Designing a minibinder for a CHCH domain protein

A lone tryptophan marks one end of a largely helical site on the target, a CHCH domain-containing protein from Sarcocystidae. Every structure and binding effect described here is computed, not measured.

Target sequence: MASVFEARSSFHDLEQCARVAGPQRWEADCHSARQRALQAAADVMTRECGAYGDAFFQCYRHGFRLEGCQGEKSTMQLLRCQQKVSDRVVSL

Starting binder, 86 residues: MLSDEEIKKILAELDLDIINGEDKAVKKLQNMSLEDLEKLFEYFIKSLSESGGEDKEESFNEAWKIFFAILAKAYILKKVEEFAKQ

Folding the sequences together gives this model.
């Protein structure tokens, strides 16, 4: 499973490919670099935010009611974690 | 804030992106507020709970990972698109 460091490195490789290819060509020319960066980011997300996902899941499974899952068990905390991880991957 | 109908439409489009291997609906997520994203995720979870049948627990445990991989994709692609336009 990819580390945050590996995910940042993969994102940097993608940025370099996209810089060279330009806005019209990067989606076609950088497909492999894009797939590697996206997979690494998903791995980091699962690892870094898994505890929030588990907390929400354990709460939600008891009644399948979102209103009962607040605070540290809420969907908002899980979403905030996702945002923080994505920001760390794409920084620098 | 997006309406319930707009949220449901986005979910249907994301399902089509997954089936077709495309990124069209993902780009709509790039500009959504956290509140709208939470609403989208809640509808996604609720729809799985209603259709999961015999193994809701397993379906739910995998579903949040799938949804969040899509969000990571949206954020990463947004950054690269901005960079490529320079």
């Amino acid at each position: 499973m990819a580390s945050v460091f590996e995910a940042r490195s993969s994102f940097h490789d993608l940025e370099q490919c996209a810089r060279v290819a330009g806005p019209q060509r990067w989606e076609a020319d950088c497909h492999s670099a894009r797939q590697r960066a996206l997979q690494a980011a998903a791995d980091v997300m699962t690892r870094e935010c898994g505890a929030y996902g588990d907390a929400f899941f354990q709460c939600y499974r008891h009644g399948f009611r979102l209103e009962g899952c607040q605070g540290e068990k809420s969907t908002m905390q899980l979403l905030r974690c996702q945002q923080k991880v994505s920001d760390r991957v794409v920084s620098l | 804030m997006l309406s319930d109908e707009e949220i449901k439409k986005i979910l249907a489009e994301l399902d089509l992106d997954i089936i077709n291997g495309e990124d069209k609906a993902v780009k709509k997520l790039q500009n959504m507020s956290l509140e709208d994203l939470e609403k989208l995720f809640e509808y996604f979870i609720k729809s799985l709970s209603e259709s999961g049948g015999e193994d809701k627990e397993e379906s739910f445990n995998e579903a949040w990972k799938i949804f969040f991989a899509i969000l990571a994709k949206a954020y990463i692609l947004k950054k690269v698109e901005e960079f490529a336009k320079q």

The binder meets the target mainly through its third and fourth helices. Each trial makes substitutions in the parent, the best design so far. Because they come in groups, any explanation that singles one out is an inference.

Trial 1. Does F41Q/S49Q/K73Q help or harm predicted binding? Result: It harms. In the parent, binder Phe41 rests against target Phe56, Thr75 and Leu78, while binder Ser49 hydrogen-bonds to target Tyr60 and binder Lys73 lies along target Leu38. The variant cannot be placed reliably, but polar glutamine seems a poor replacement for a ring in such oily surroundings.

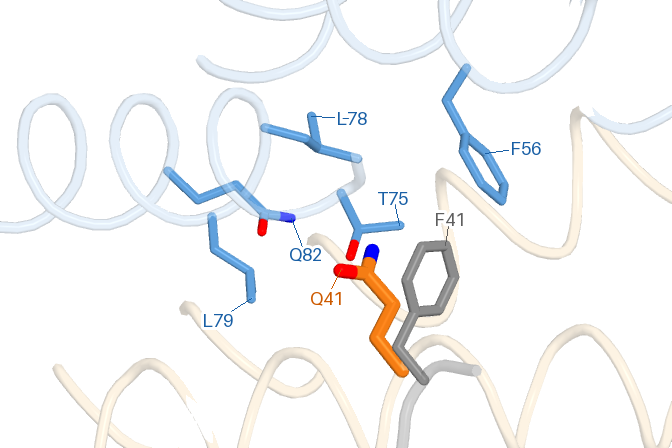
F41Q near target Phe56, Thr75 and Leu78, with the old side chain gray, the new one orange and target residues blue. Here and below, any dashes link polar atoms that lie close in one sampled model; the description keeps to bonds found in a majority of the models.

Trial 2. After L37F/A72R/A84D, is the binder predicted to bind more or less avidly? Result: Less avidly, it seems. Binder Leu37 originally touches target Leu79, Ala72 grazes target Met45, and Ala84 sits against target Trp26. The new arrangement is uncertain; added bulk or charge beside these nonpolar groups may be hard to accommodate.

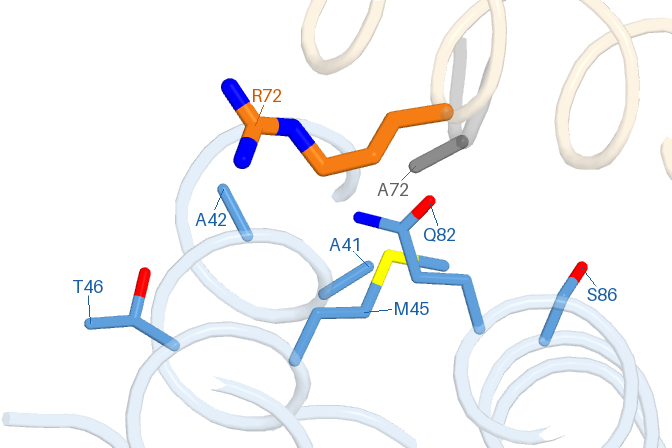
A72R near target Ala41, Ala42, Met45 and Gln82.

Trial 3. What does D23Y/A72L/K73I do to the modelled interaction? Result: It loosens it. The binder's loop residue Asp23 has no lasting target contact to lose, whereas Ala72 and Lys73 face target Met45 and Leu38. Larger or greasier groups might seem suited to those neighbors, and without a dependable model the loss goes unexplained.

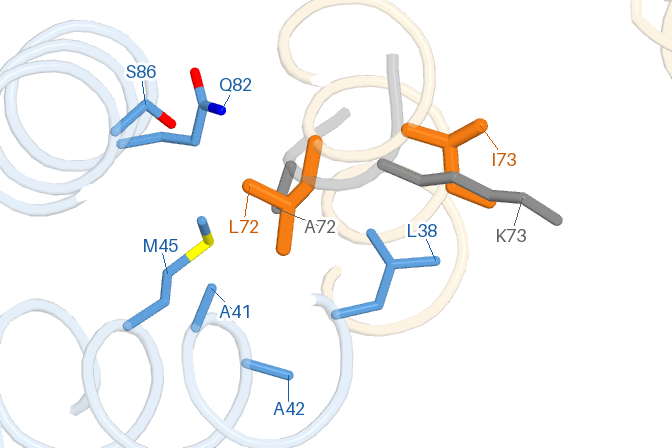
A72L/K73I near target Leu38, Ala41 and Met45.

Trial 4. Is L34A/I45K/K73R estimated to strengthen, weaken or preserve binding? Result: Weaken, by this estimate. Binder Leu34 starts against target Met76 and Gln83, and Ile45 against target Tyr60. K73R keeps the charge beside target Leu38, while I45K introduces one at a hydrophobic contact. That could be costly, though the variant's position is unresolved.

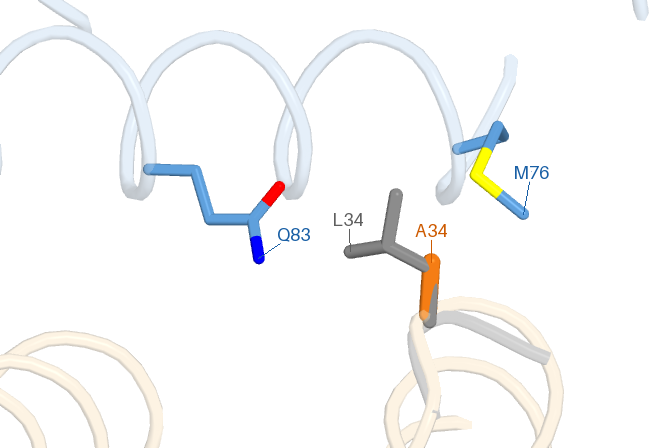
L34A near target Met76 and Gln83, with the variant laid onto the parent's pose.

Trial 5. Is E38S/E42F/F83Y a predicted upgrade over the parent? Result: No, a downgrade. Both binder glutamates hydrogen-bond to target Thr75, and Glu38 also bonds to the backbone of target Met76. Serine may be too short to reach, and phenylalanine has no polar group to offer. F83Y adds a hydroxyl to a ring beside target Glu15 and Arg19, but no trustworthy structure shows its effect.

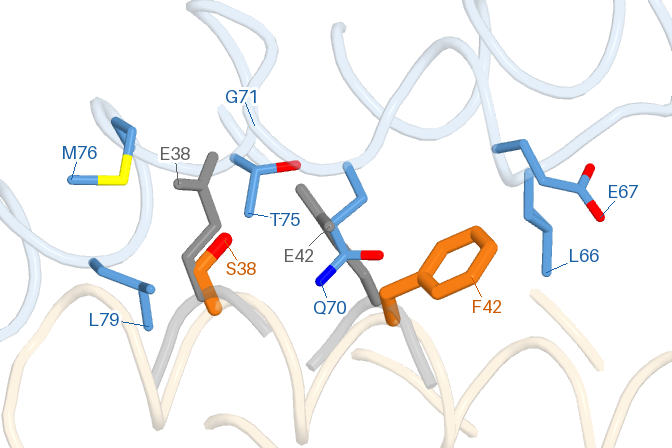
E38S/E42F near target Leu66, Thr75, Met76 and Leu79.

Trial 6. What is the expected affinity change for I45V/F68Y/L71K? Result: A decrease. Binder Phe68 nestles among target Met45, Leu78, Leu79 and Gln82, where a hydroxyl might lack a partner. The other substitutions shorten the side chain facing target Tyr60 and add charge beside target Gln82. The resulting contacts cannot be assigned with confidence.

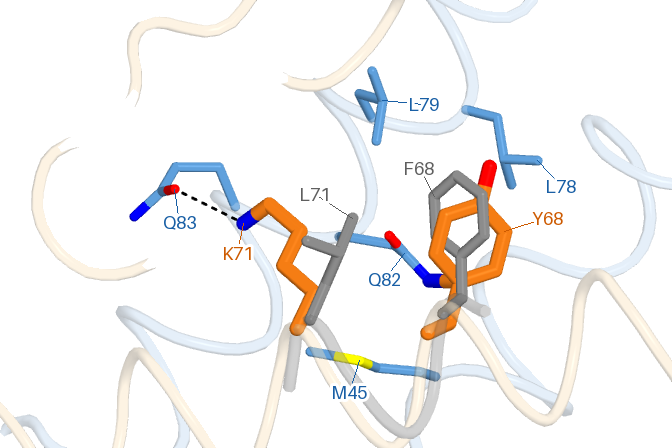
F68Y/L71K near target Met45, Leu78, Leu79 and Gln82.

Trial 7. Does L34S/E57Y/F68M help or harm predicted binding? Result: Neither, really, and the parent stays. Binder Ser34 loses its hold on the target. Binder Tyr57 gives up the salt bridge to target Arg61, but hydrogen-bonds to its backbone and reaches target Phe64. Flexible, nonpolar Met68 keeps the old ring's neighbors except target Leu79, and binder Phe41 slips off target Phe56. Gains and losses may cancel.

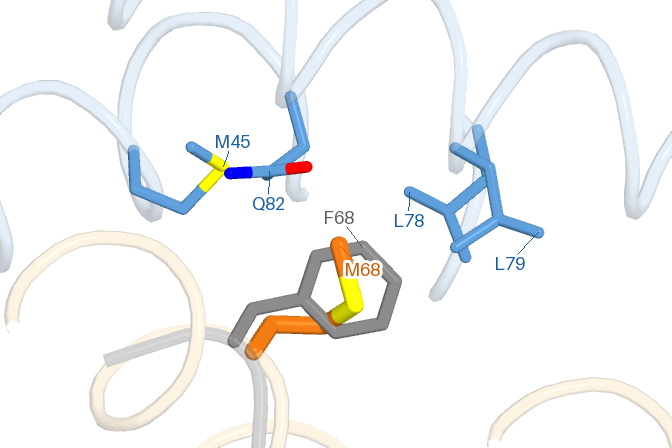
F68M near target Met45, Leu78, Leu79 and Gln82.

Trial 8. After F68V/I76V/L77R, is the modelled binding more or less avid? Result: Less avid, it seems. Binder Ile76 originally touches target Phe11 and Leu38, and Leu77 touches target Trp26 and Arg34. No clear binding mode emerges. Valines at 68 and 76 could leave hydrophobic space unfilled, and binder Arg77 could repel target Arg34.

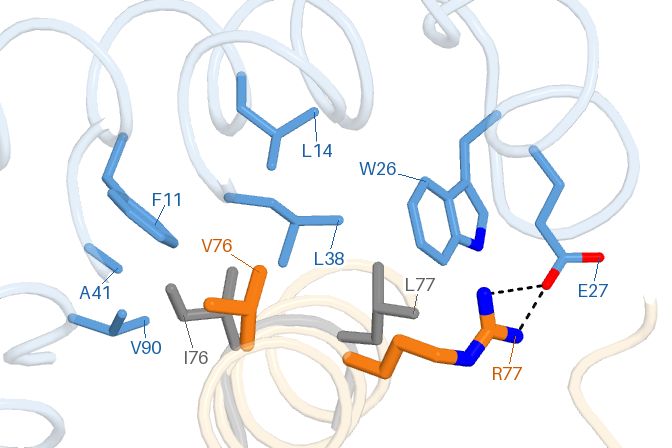
I76V/L77R near target Phe11, Trp26 and Leu38.

Trial 9. What does F41I/E57F/I76T do to the predicted interaction? Result: It loosens it. The binder loses its ring beside target Phe56 and the charge that pairs with target Arg61, and gains a hydroxyl near target Phe11. The pose is doubtful, but since trial 7 tolerates losing that salt bridge, reduced hydrophobic contact is a plausible cause.

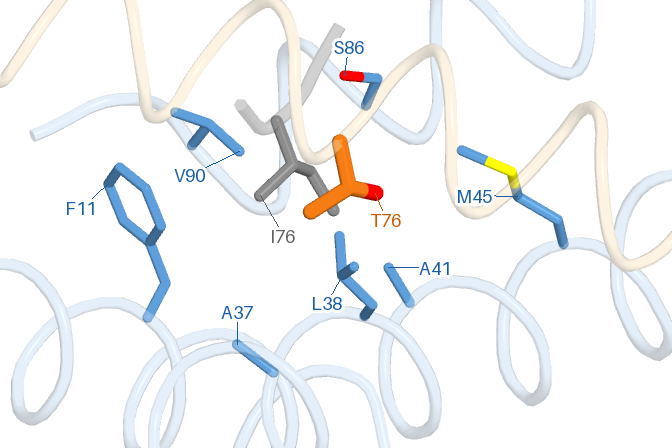
I76T near target Phe11, Leu38 and Ala41.

Trial 10. Is E42Q/K46E/F60T estimated to strengthen, weaken or preserve binding? Result: Strengthen it greatly, and this variant becomes the parent. Binder Gln42 keeps the hydrogen bond to target Thr75 and now also presses against it. Binder Glu46 reaches target Leu66, whereas the lysine only brushed target Tyr60. Binder Thr60 still touches target Phe57 and Tyr60.

Elsewhere, binder Trp64 and Ala72 gain target Thr46 and Met45, respectively, while Phe41 and Leu77 lose target Phe56 and Arg34. A smaller residue at 60 may let the helices settle better, though these modest shifts hardly explain so large a gain.

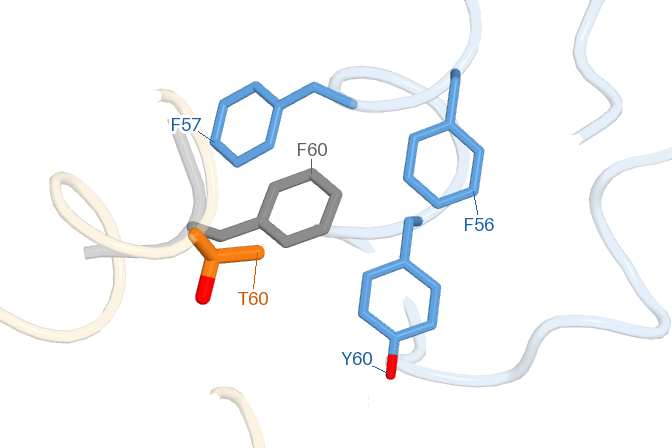
F60T near target Phe56, Phe57 and Tyr60.

Trial 11. Is L34I/L37R/E38Q a predicted upgrade? Result: No, a steep downgrade. Binder Ile34 trades target Gln83 for Arg80, and Arg37 forms a hydrogen bond to target Gln83. Binder Gln38 still bonds to target Thr75 but no longer to the Met76 backbone, perhaps because an amide is a weaker acceptor than a carboxylate. Binder Trp64 and Lys65 also leave target Thr46, and binder Glu81 leaves target Trp26.

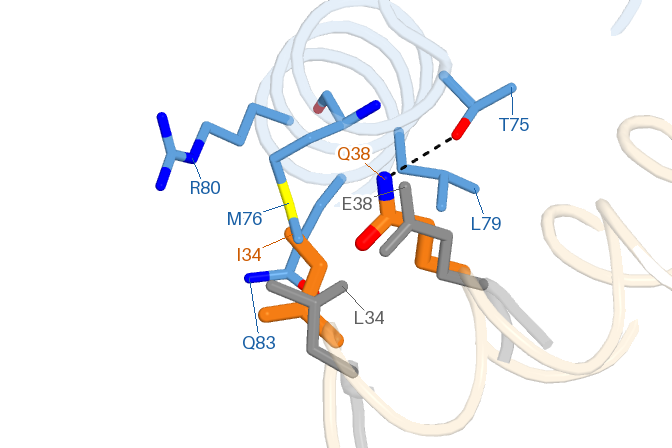
L34I/E38Q near target Thr75, Met76, Leu79 and Arg80.

Trial 12. What is the expected affinity change for K65E/F68H/E81S? Result: A large decrease. Binder Glu65 loses the lysine's contact with target Thr46. Binder His68 hydrogen-bonds to target Gln82 and touches Met45 but abandons Leu78, suggesting a poor exchange of hydrophobic contact for polarity. Binder Ser81 removes a like charge near target Glu27, yet only skims Trp26.

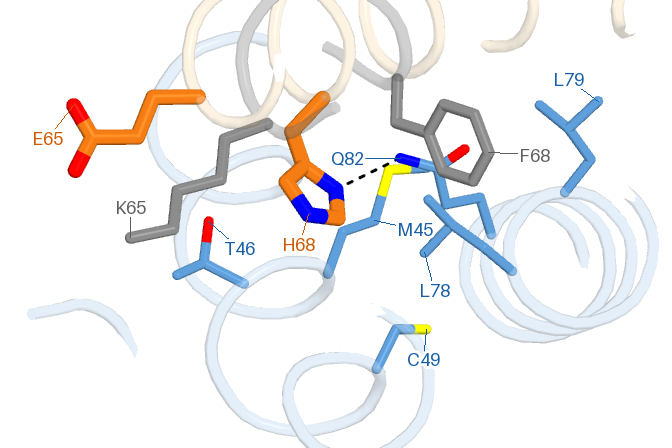
F68H/K65E near target Met45, Thr46, Leu78 and Gln82.

Trial 13. Does D23L/L34I/F68W help or harm predicted binding? Result: It harms badly. Binder Asp23 has no steady partner, but Leu34 lies against target Met76, Leu79 and Gln83, and Phe68 against target Leu78 and Gln82. Isoleucine's branching or tryptophan's bulk may fit poorly, although the model is too uncertain to tell.

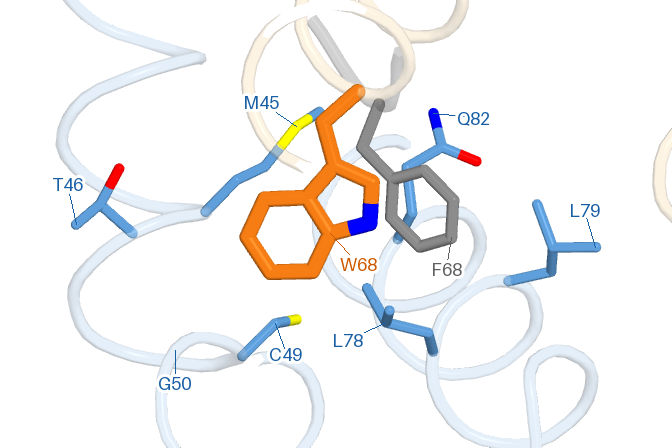
F68W near target Met45, Leu78, Leu79 and Gln82.

Trial 14. After D23S/I45L/E46P, is binding predicted to be more or less avid? Result: Far less avid, it seems. In the parent, binder Ile45 touches target Phe56 and Tyr60, and Glu46 touches target Leu66. The variant has no convincing placement. Proline lacks a backbone hydrogen-bond donor and could distort the binder's third helix.

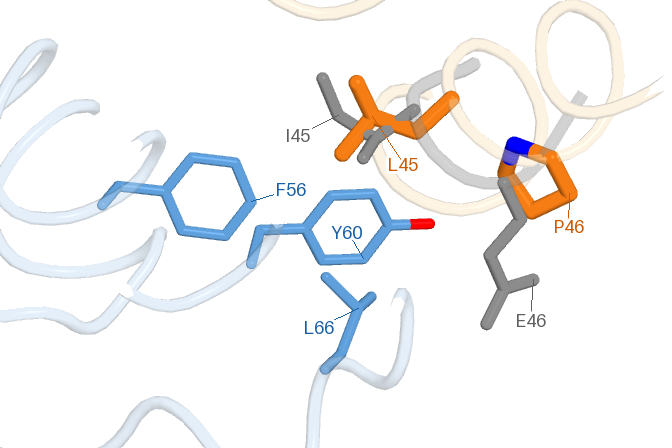
I45L/E46P near target Phe56, Tyr60 and Leu66.

Trial 15. What does K27N/E46H/A84M do to the modelled interaction? Result: It loosens it sharply. The binder gives up Lys27, which forms a salt bridge with target Glu27, and Glu46, which touches target Leu66. Methionine may also crowd the space that binder Ala84 occupies against target Ala18, Pro23 and Trp26. No reliable structure is available to check this.

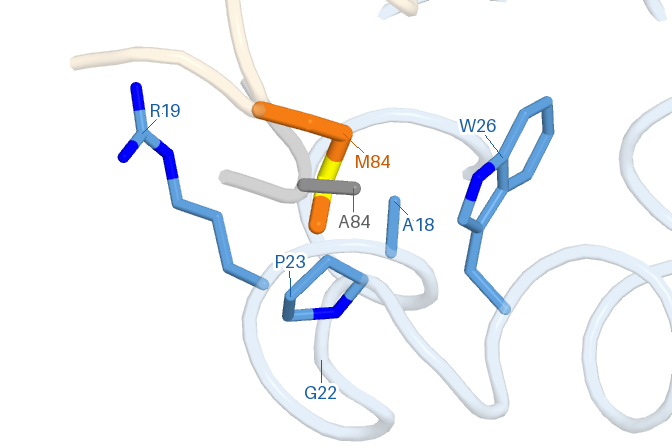
A84M near target Ala18, Pro23 and Trp26.

Trial 16. Is T60I/A72Q/K85L estimated to strengthen, weaken or preserve binding? Result: Strengthen, by this estimate, and all three substitutions pass into the new parent. Binder Ile60 adds target Phe64 to its aromatic neighbors. Binder Gln72 leaves target Met45 and hydrogen-bonds to the backbone of target Ala41 and Ala42, as alanine's side chain cannot. Binder Leu85 covers target Ala18, Gly22, Pro23 and Trp26, a nonpolar patch the lysine hardly reached.

Nearby, the backbone of binder Phe83 bonds to target Arg19, and binder Glu81 moves clear of target Trp26 and Glu27, possibly easing repulsion.

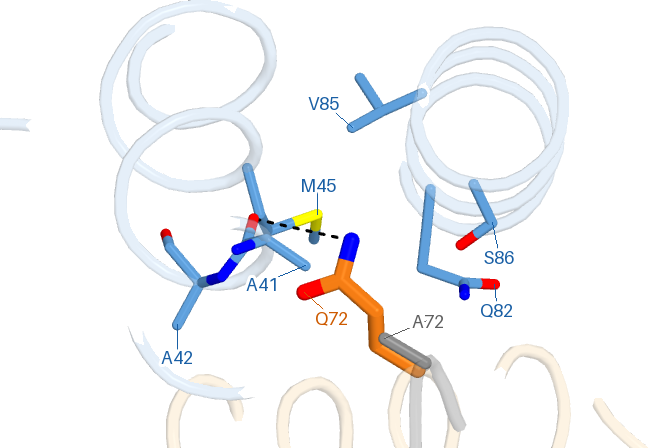
A72Q near target Ala41, Ala42 and Met45.

Trial 17. Is I60T/I76H/L85N a predicted upgrade? Result: No, a major downgrade. Binder Thr60 keeps the isoleucine's partners, but His76 swaps target Leu38 for Ala41 and Val90, and Asn85 merely grazes target Pro23. The backbone bond to target Arg19 disappears, and binder Glu81 again approaches target Glu27. Polarity at these hydrophobic patches is a likely cost.

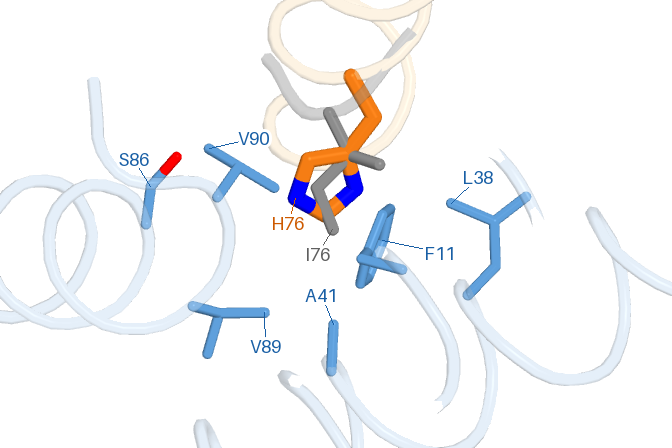
I76H near target Phe11, Leu38, Ala41 and Val90.

Trial 18. What is the expected affinity change for Q42K/K56P/F68M? Result: A large decrease. Binder Lys42 keeps target Leu66 but loses the hydrogen bond to Thr75. Binder Pro56 gives up target Phe64 and may disturb its helix, and binder Glu57 leaves target Phe57. Met68 retains all the ring's partners and was tolerated in trial 7, so suspicion falls on the other substitutions.

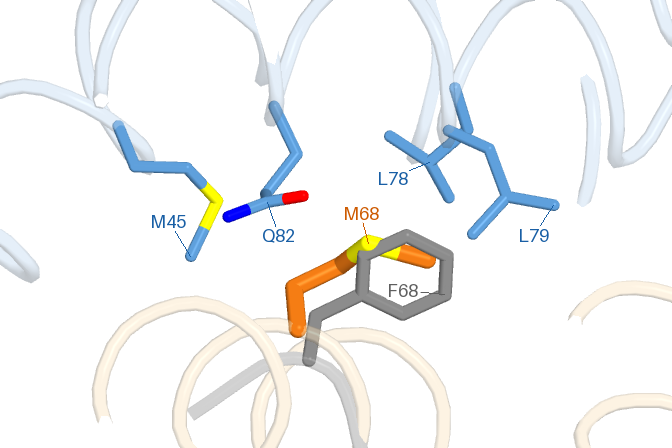
F68M near target Met45, Leu78, Leu79 and Gln82.

Trial 19. Does Q72G/I76H/E82K help or harm predicted binding? Result: It harms greatly. Binder Gly72 forfeits the bonds to the target backbone and may weaken the helix. Binder His76 keeps target Phe11 and Leu38 and adds Ala41, Met45 and Val90, but its polar ring may suit them poorly. Binder Lys82, replacing a glutamate with no steady partner, only brushes target Leu92.

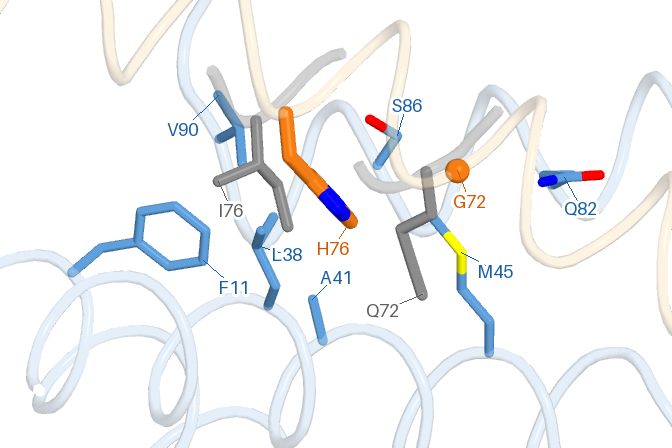
I76H/Q72G near target Phe11, Leu38, Ala41 and Met45.

The best design overall comes from trial 16 and carries E42Q/K46E/F60I/A72Q/K85L relative to the start. Its interface is confidently modelled, and it is predicted to bind far better than the starting binder.

Final sequence: MLSDEEIKKILAELDLDIINGEDKAVKKLQNMSLEDLEKLFQYFIESLSESGGEDKEESINEAWKIFFAILQKAYILKKVEEFALQ

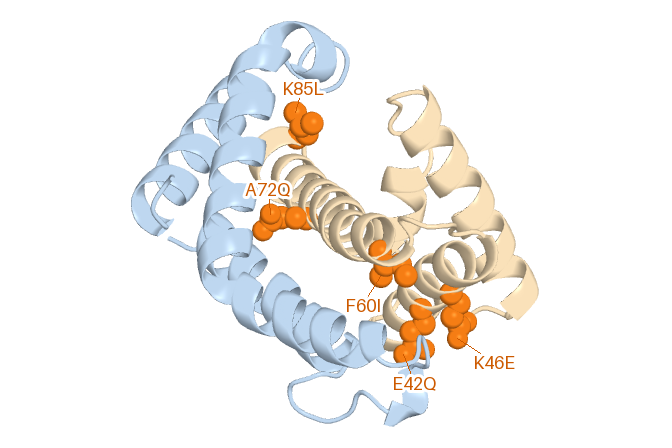
The whole final complex, with the target pale blue, the binder pale orange and side chains that differ from the start as orange spheres.

What does this target want from a binder? The predictions favor a long hydrophobic face: binder Phe41, Ile45, Trp64 and Phe68 across target Phe56, Tyr60 and Leu78, then binder Ile76, Val80 and Leu85 around target Phe11 and Trp26. Of these, Trp64 and Val80 were never varied, and methionine can be tolerated at 68. The best design has medium-sized isoleucine at 60, against target Phe57, Tyr60 and Phe64, and small alanine at 84.

The favored polar groups have specific partners: binder Glu38 and Gln42 with target Thr75, Ser49 with target Tyr60, and Gln72 with the target backbone at Ala41 and Ala42. Although no substitution was tested alone, the predictions argue against polar or smaller residues at binder positions 41 and 76, polar or bulkier rings at 68, prolines in the contact helices, and giving up the hydrogen bonds to target Thr75.